The target was an Lrp/AsnC ligand binding domain-containing protein.

Target sequence: MVQAFVLIQTEVGKAANVAEQVRTIQGVESADDVTGPYDVIVKAEAADVDALGKLVVSKIQSIEGITRTLTCPVVHL

Starting nanobody, numbered sequentially along the chain: EVQLVESGGGLVQAGGSLRLFCAASGFTISNSIMAWLRQAPGKRREWVALILSDDSTDYADSVKDRFTISRDNAKNTVSLQMNSLKPEDTAIYFCARLISPYGILWGQGTQVTVSS

All structures and binding outcomes described here were computed, not measured.

The first step swapped the binder's isoleucine 104 to threonine, in CDR3, and the variant ranked lower than the starting design, which served as the template. Ile104 had packed against Thr69 on a target strand and shared a backbone hydrogen bond with it. With threonine, the complex could not be placed with confidence. Threonine keeps the branched shape but is smaller and more polar, so it may have supplied too little nonpolar surface.

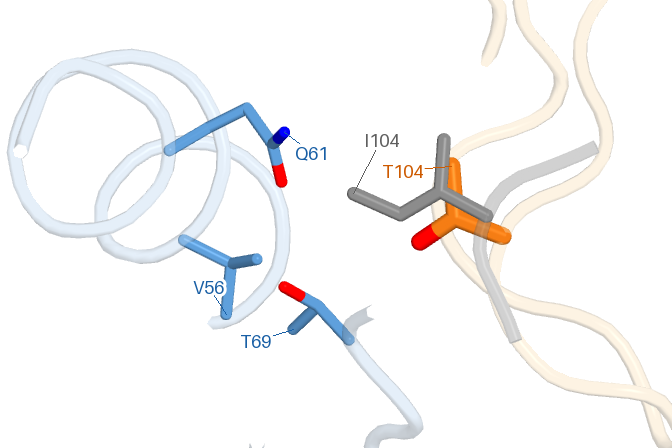
Isoleucine 104 to threonine, overlaid on the earlier pose near target Val56, Gln61 and Thr69, with the old side chain gray, the new one orange and target residues blue. In every panel, a dashed line is a polar contact in that particular model; the discussion ignores those that don't recur across predictions.

Changing aspartate 58 to tyrosine in CDR2 sent computed binding down. The aspartate had formed a salt bridge with Lys54 on a target helix, and the variant had no dependable pose. A neutral ring cannot replace that charge pairing, which was the likely loss.

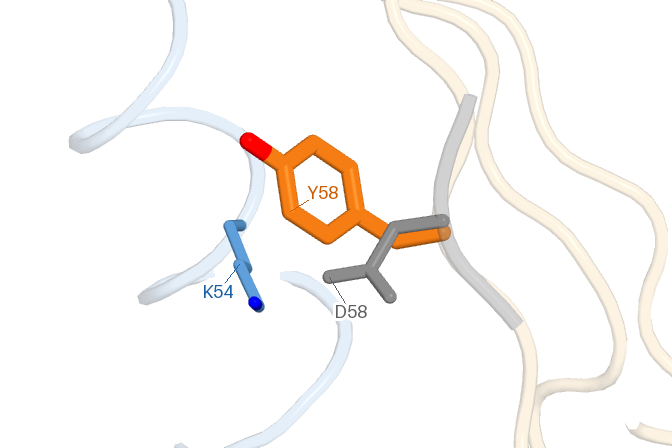
Aspartate 58 to tyrosine, with target Lys54.

Leucine 52 to isoleucine, also in CDR2, scored below the template. The binder's leucine had rested against the target's Asp50, whereas the isoleucine variant's position was uncertain. The two side chains are isomers, which suggested that shape mattered here as well as hydrophobicity.

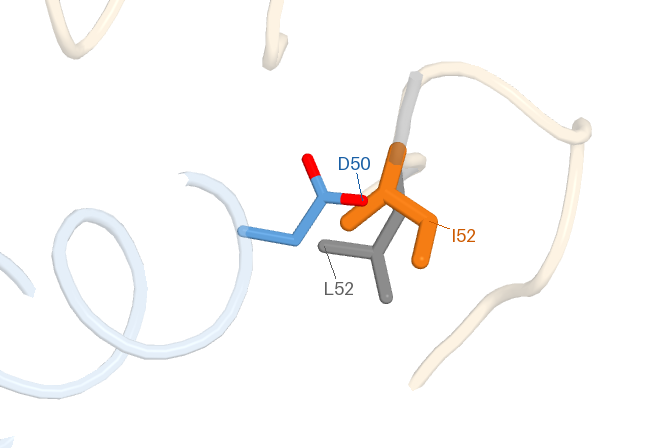
Leucine 52 to isoleucine, with target Asp50.

The next step, tyrosine 102 to phenylalanine in CDR3, ranked lower. Tyr102 had only grazed the target's Arg68 and Leu70, yet removing its hydroxyl left no reliable model of the complex. Such faint contacts did not explain the result.

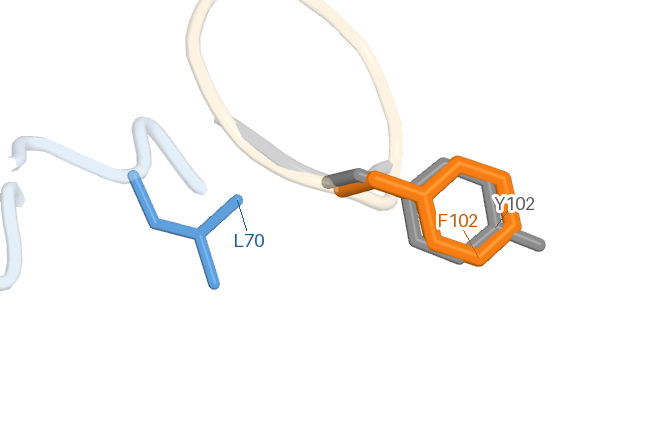
Tyrosine 102 to phenylalanine, with target Leu70.

With isoleucine 104 to proline, computed binding went down. The packing and backbone hydrogen bond with target Thr69 gave way to an uncertain arrangement. Proline lacks an amide hydrogen and restricts the backbone, and either feature could have hindered pairing with the target strand.

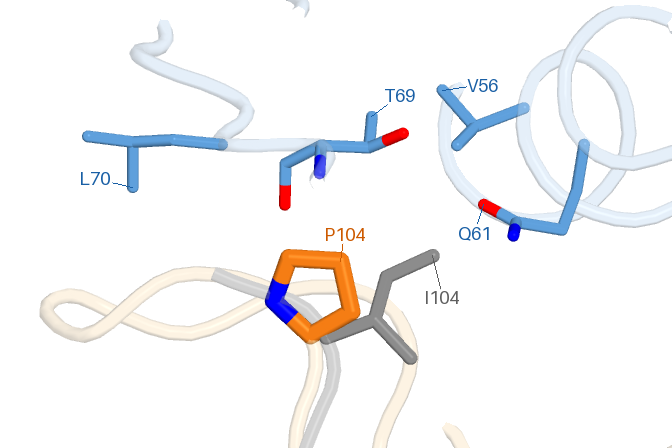
Isoleucine 104 to proline, overlaid on the earlier pose near target Val56, Gln61, Thr69 and Leu70.

Isoleucine 104 to tyrosine scored below the template, again without a trustworthy pose. Tyrosine can form backbone hydrogen bonds, but its ring may have been too bulky for the space beside target Thr69. With polar, constrained and aromatic replacements all behind it, isoleucine appeared to suit the site in both size and character.

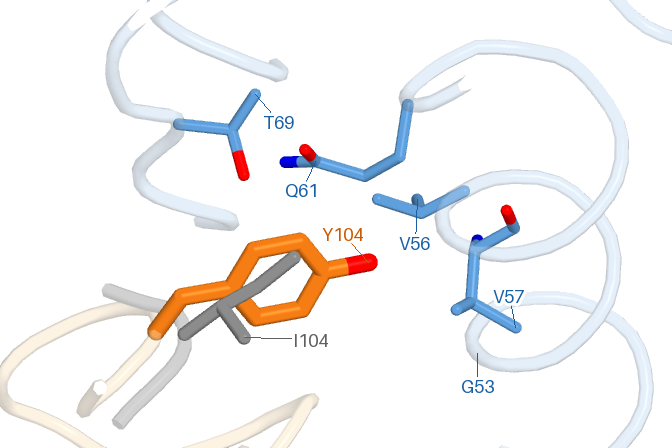
Isoleucine 104 to tyrosine, with target Gly53, Val56, Val57, Gln61 and Thr69.

In CDR1, the swap of isoleucine 33 to histidine ranked lower. Ile33 had lain against Val49 and Asp50 of the target helix, and no convincing arrangement emerged for histidine. A flat, polar ring was probably a poor substitute for a compact hydrocarbon next to the valine.

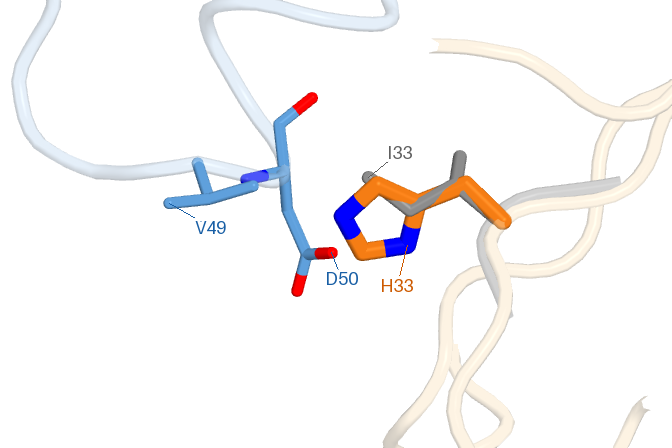
Isoleucine 33 to histidine, overlaid on the earlier pose near target Val49 and Asp50.

Computed binding went down when leucine 98 to tyrosine was tried in CDR3. Leu98 had covered the target's Gly53 and Val57, while the variant could not be positioned reliably. Glycine lets a partner come close to a helix, and a long aromatic side chain may have prevented that approach.

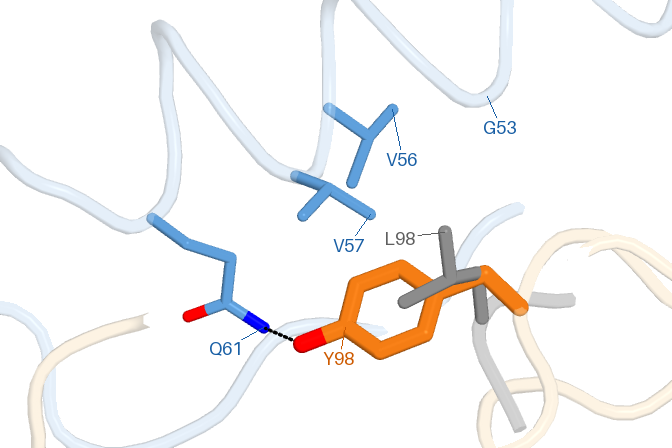
Leucine 98 to tyrosine, with target Gly53, Val56, Val57 and Gln61.

Serine 53 to glycine, in CDR2, scored below the template. The serine had hydrogen-bonded to target Asp50 through both its backbone and its side chain, and the glycine variant's pose was doubtful. Losing the hydroxyl, and perhaps loosening the loop, plausibly undermined this anchor.

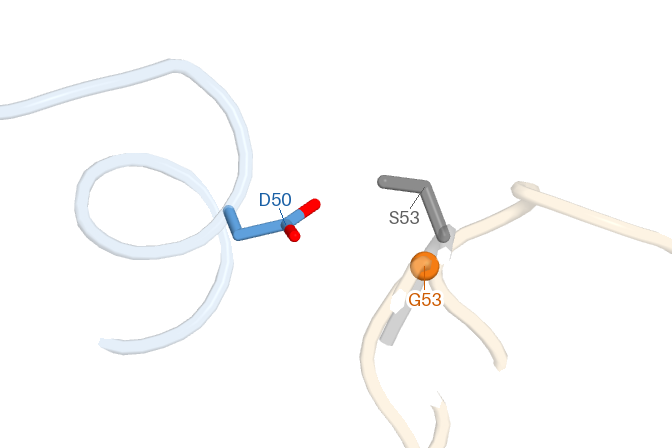
Serine 53 to glycine, with target Asp50.

The neighbouring swap, aspartate 54 to asparagine, ranked higher. The binder's Asp54 had placed a negative charge close to the target's negatively charged Asp50. Asparagine, similar in size but neutral, made only glancing contact with that residue, so the gain probably came from relieving repulsion. This variant became the template, and Asn54 was carried forward.

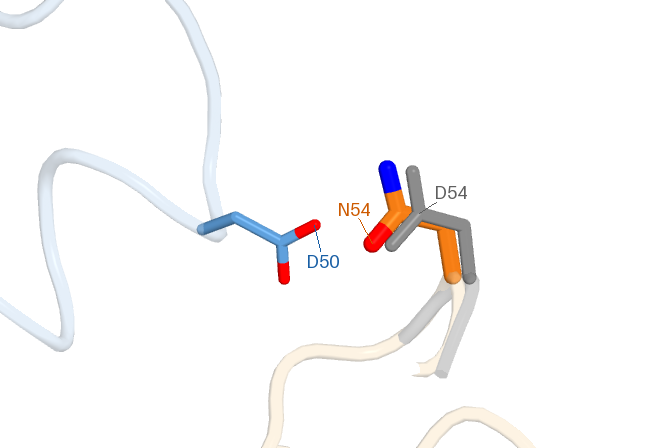
Aspartate 54 to asparagine, with target Asp50.

Proline 101 to lysine, in CDR3, scored far below the new template. Pro101 had merely brushed target Leu70, and the lysine variant had no reliable placement. That contact did not account for so large a drop, although the proline may have helped to hold the loop's shape.

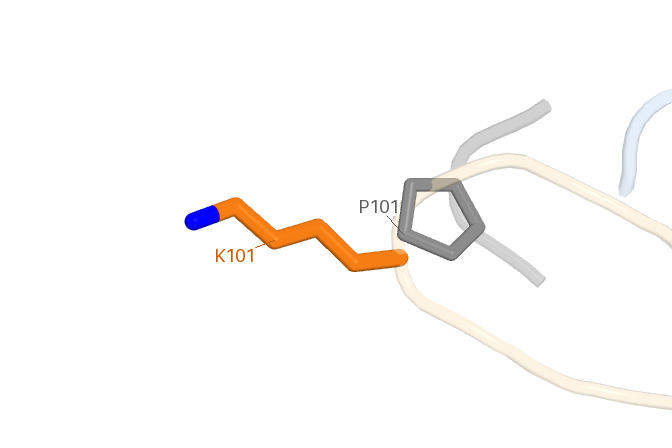
Proline 101 to lysine, with no target residue near enough to be drawn.

Isoleucine 33 to tyrosine sent computed binding sharply down. The fit against target Val49 and Asp50 was replaced by an unresolved pose. As with histidine, the likely difficulty was accommodating a rigid ring so close to the helix.

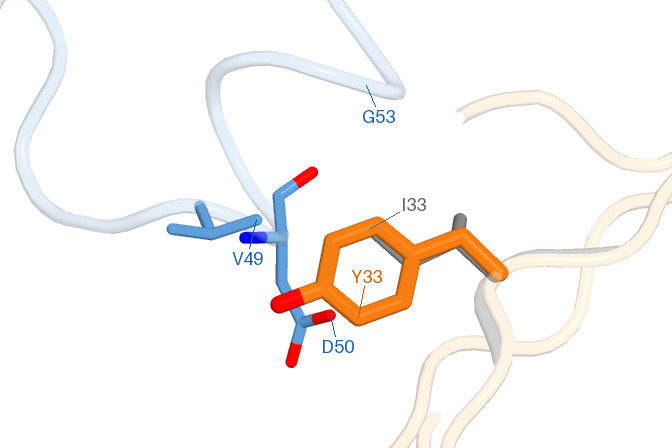
Isoleucine 33 to tyrosine, overlaid on the earlier pose near target Val49, Asp50 and Gly53.

Leucine 52 to isoleucine was then tried in the template carrying Asn54, and it ranked lower. Leucine had still packed against target Asp50, and isoleucine again left the complex uncertain. Removing the nearby charge had evidently not changed the preference for leucine's shape.

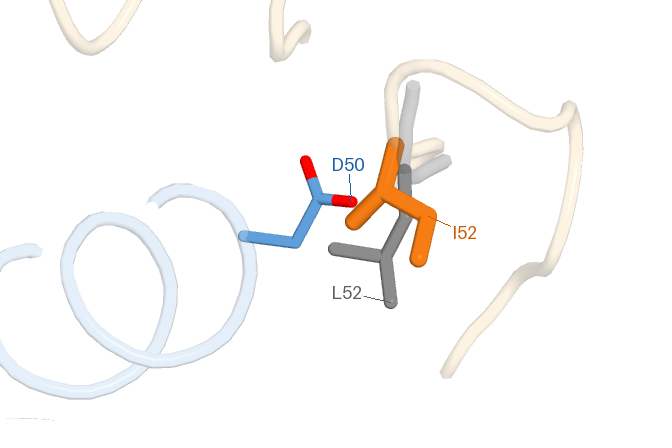
Leucine 52 to isoleucine in the later template, with target Asp50.

The swap of aspartate 58 to leucine scored far below the template. It removed the binder's salt bridge to target Lys54, and no dependable pose remained. Leucine branches much as aspartate does but offers nothing to the lysine's charged tip, which pointed to charge as the important feature.

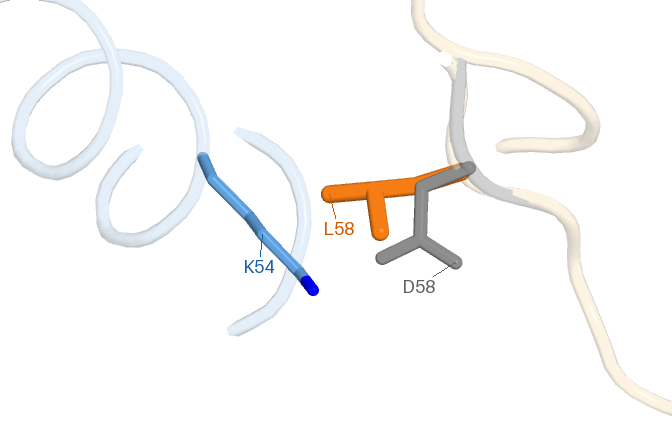
Aspartate 58 to leucine, overlaid on the earlier pose near target Lys54.

For aspartate 58 to threonine, computed binding went steeply down. Threonine can form hydrogen bonds but no salt bridge with target Lys54, and this complex was also poorly defined. Aromatic, aliphatic and polar replacements had now all fallen short, consistent with a need for negative charge.

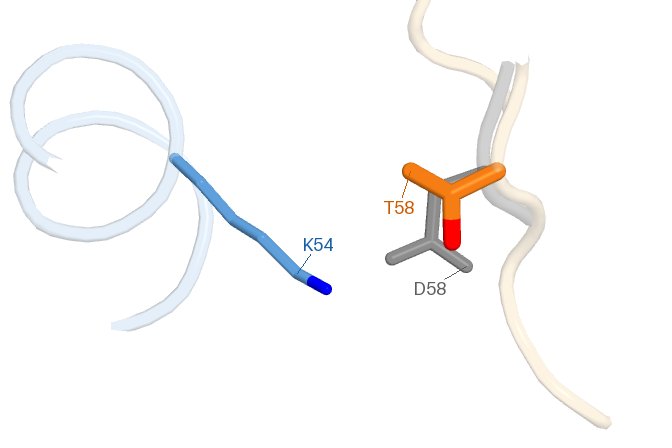
Aspartate 58 to threonine, with target Lys54.

Isoleucine 33 to methionine ranked lower than the template. This variant did retain a pose, in which methionine packed against the target's Asp50 and Gly53 but no longer against Val49. A flexible chain seemed easier to accommodate than either ring, yet it apparently fitted the helix less well than the compact, branched isoleucine.

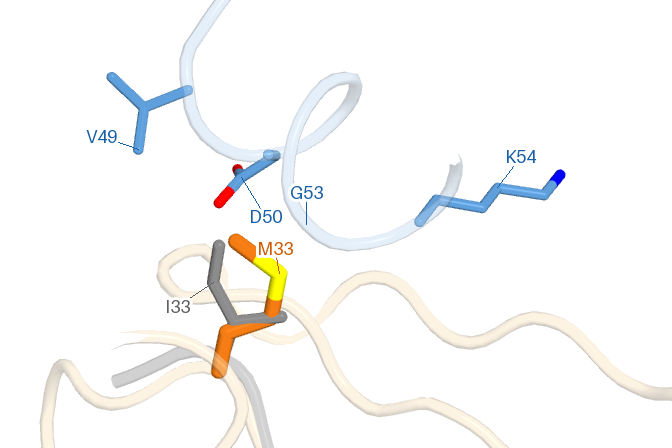
Isoleucine 33 to methionine, with target Val49, Asp50, Gly53 and Lys54.

Leucine 98 to isoleucine scored far above the template. In that template, Leu98 had packed only against target Val57, whereas isoleucine met Gly53, Val56 and Val57. Elsewhere, the binder's Leu50 gained contact with target Val57, and its Ile104 with target Gln61. Branching nearer the backbone appeared to seat the binder more snugly on the helix, without the bulk that tyrosine had added. The variant became the template, carrying both Asn54 and Ile98.

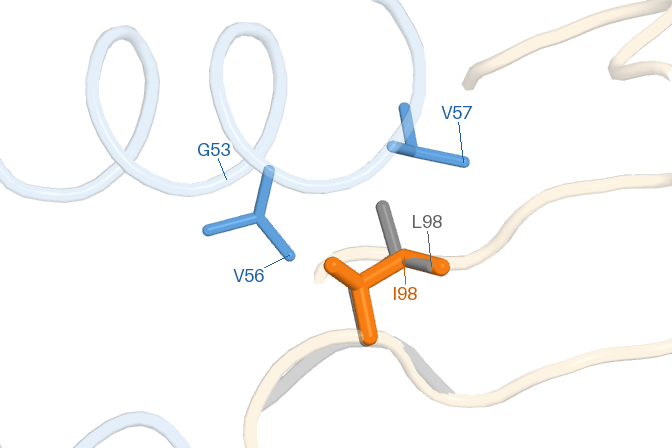
Leucine 98 to isoleucine, with target Gly53, Val56 and Val57.

With leucine 50 to phenylalanine in CDR2, computed binding went down by a wide margin. The ring packed against target Lys54 and Val57, just as leucine had, but the binder's framework residue Leu37 lost its contact with Val57. The extra bulk may have held the neighbouring surface away from the helix, and the template was retained.

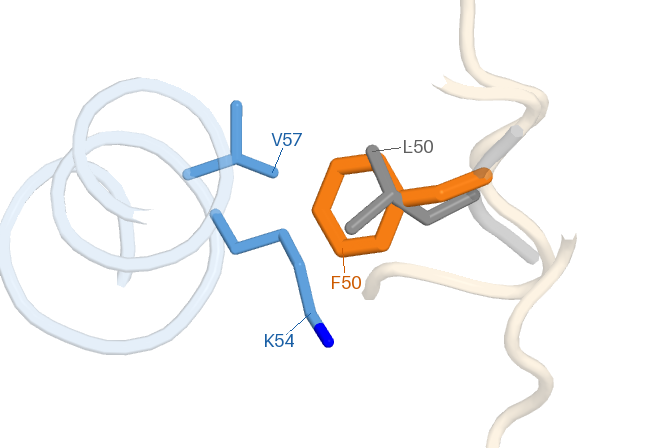
Leucine 50 to phenylalanine, with target Lys54 and Val57.

The best design therefore combined aspartate 54 to asparagine with leucine 98 to isoleucine. It ranked far higher than the starting nanobody, and its predicted interface was of moderate confidence.

Best design: EVQLVESGGGLVQAGGSLRLFCAASGFTISNSIMAWLRQAPGKRREWVALILSNDSTDYADSVKDRFTISRDNAKNTVSLQMNSLKPEDTAIYFCARIISPYGILWGQGTQVTVSS

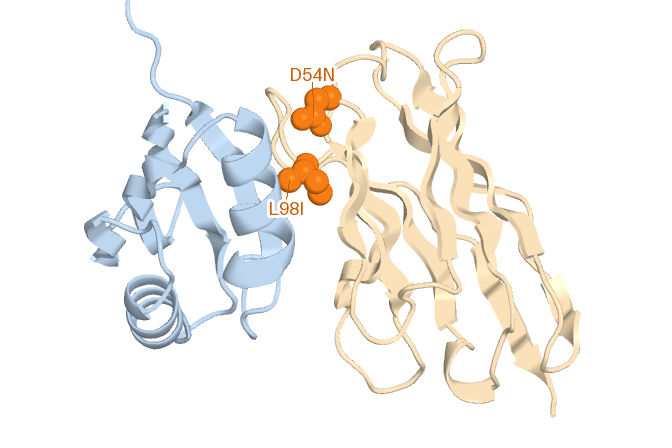
The whole final complex, with the target pale blue, the binder pale orange and the side chains that differ from the start shown as orange spheres.

Overall, the predictions favored close-fitting aliphatic side chains along the target's helical surface from Val49 to Ser58. The binder's Ile33 covered Val49, Asp50 and Gly53, its Ile98 covered Gly53, Val56 and Val57, and its Leu50 and Leu37 also met Val57. Beside the helix, the binder's Ile104 packed against Gln61 and Thr69 and paired with the Thr69 backbone. The binder's Ile99 and its framework residues Arg44, Trp47 and Trp106 completed the modelled interface, but were never varied.

The target's charged residues each called for a particular partner. Lys54 was best served by an acidic side chain at binder position 58. Around Asp50, the predictions favored a hydrogen-bonding serine at binder position 53, leucine at 52 and a neutral residue at 54. They disfavored rings at binder positions 33, 50, 98 and 104, negative charge beside target Asp50, and loss of the salt bridge, as well as the replacements tried for the binder's lightly contacting Pro101 and Tyr102. Even leucine and isoleucine were not interchangeable, with leucine preferred at binder position 52 and isoleucine at 98.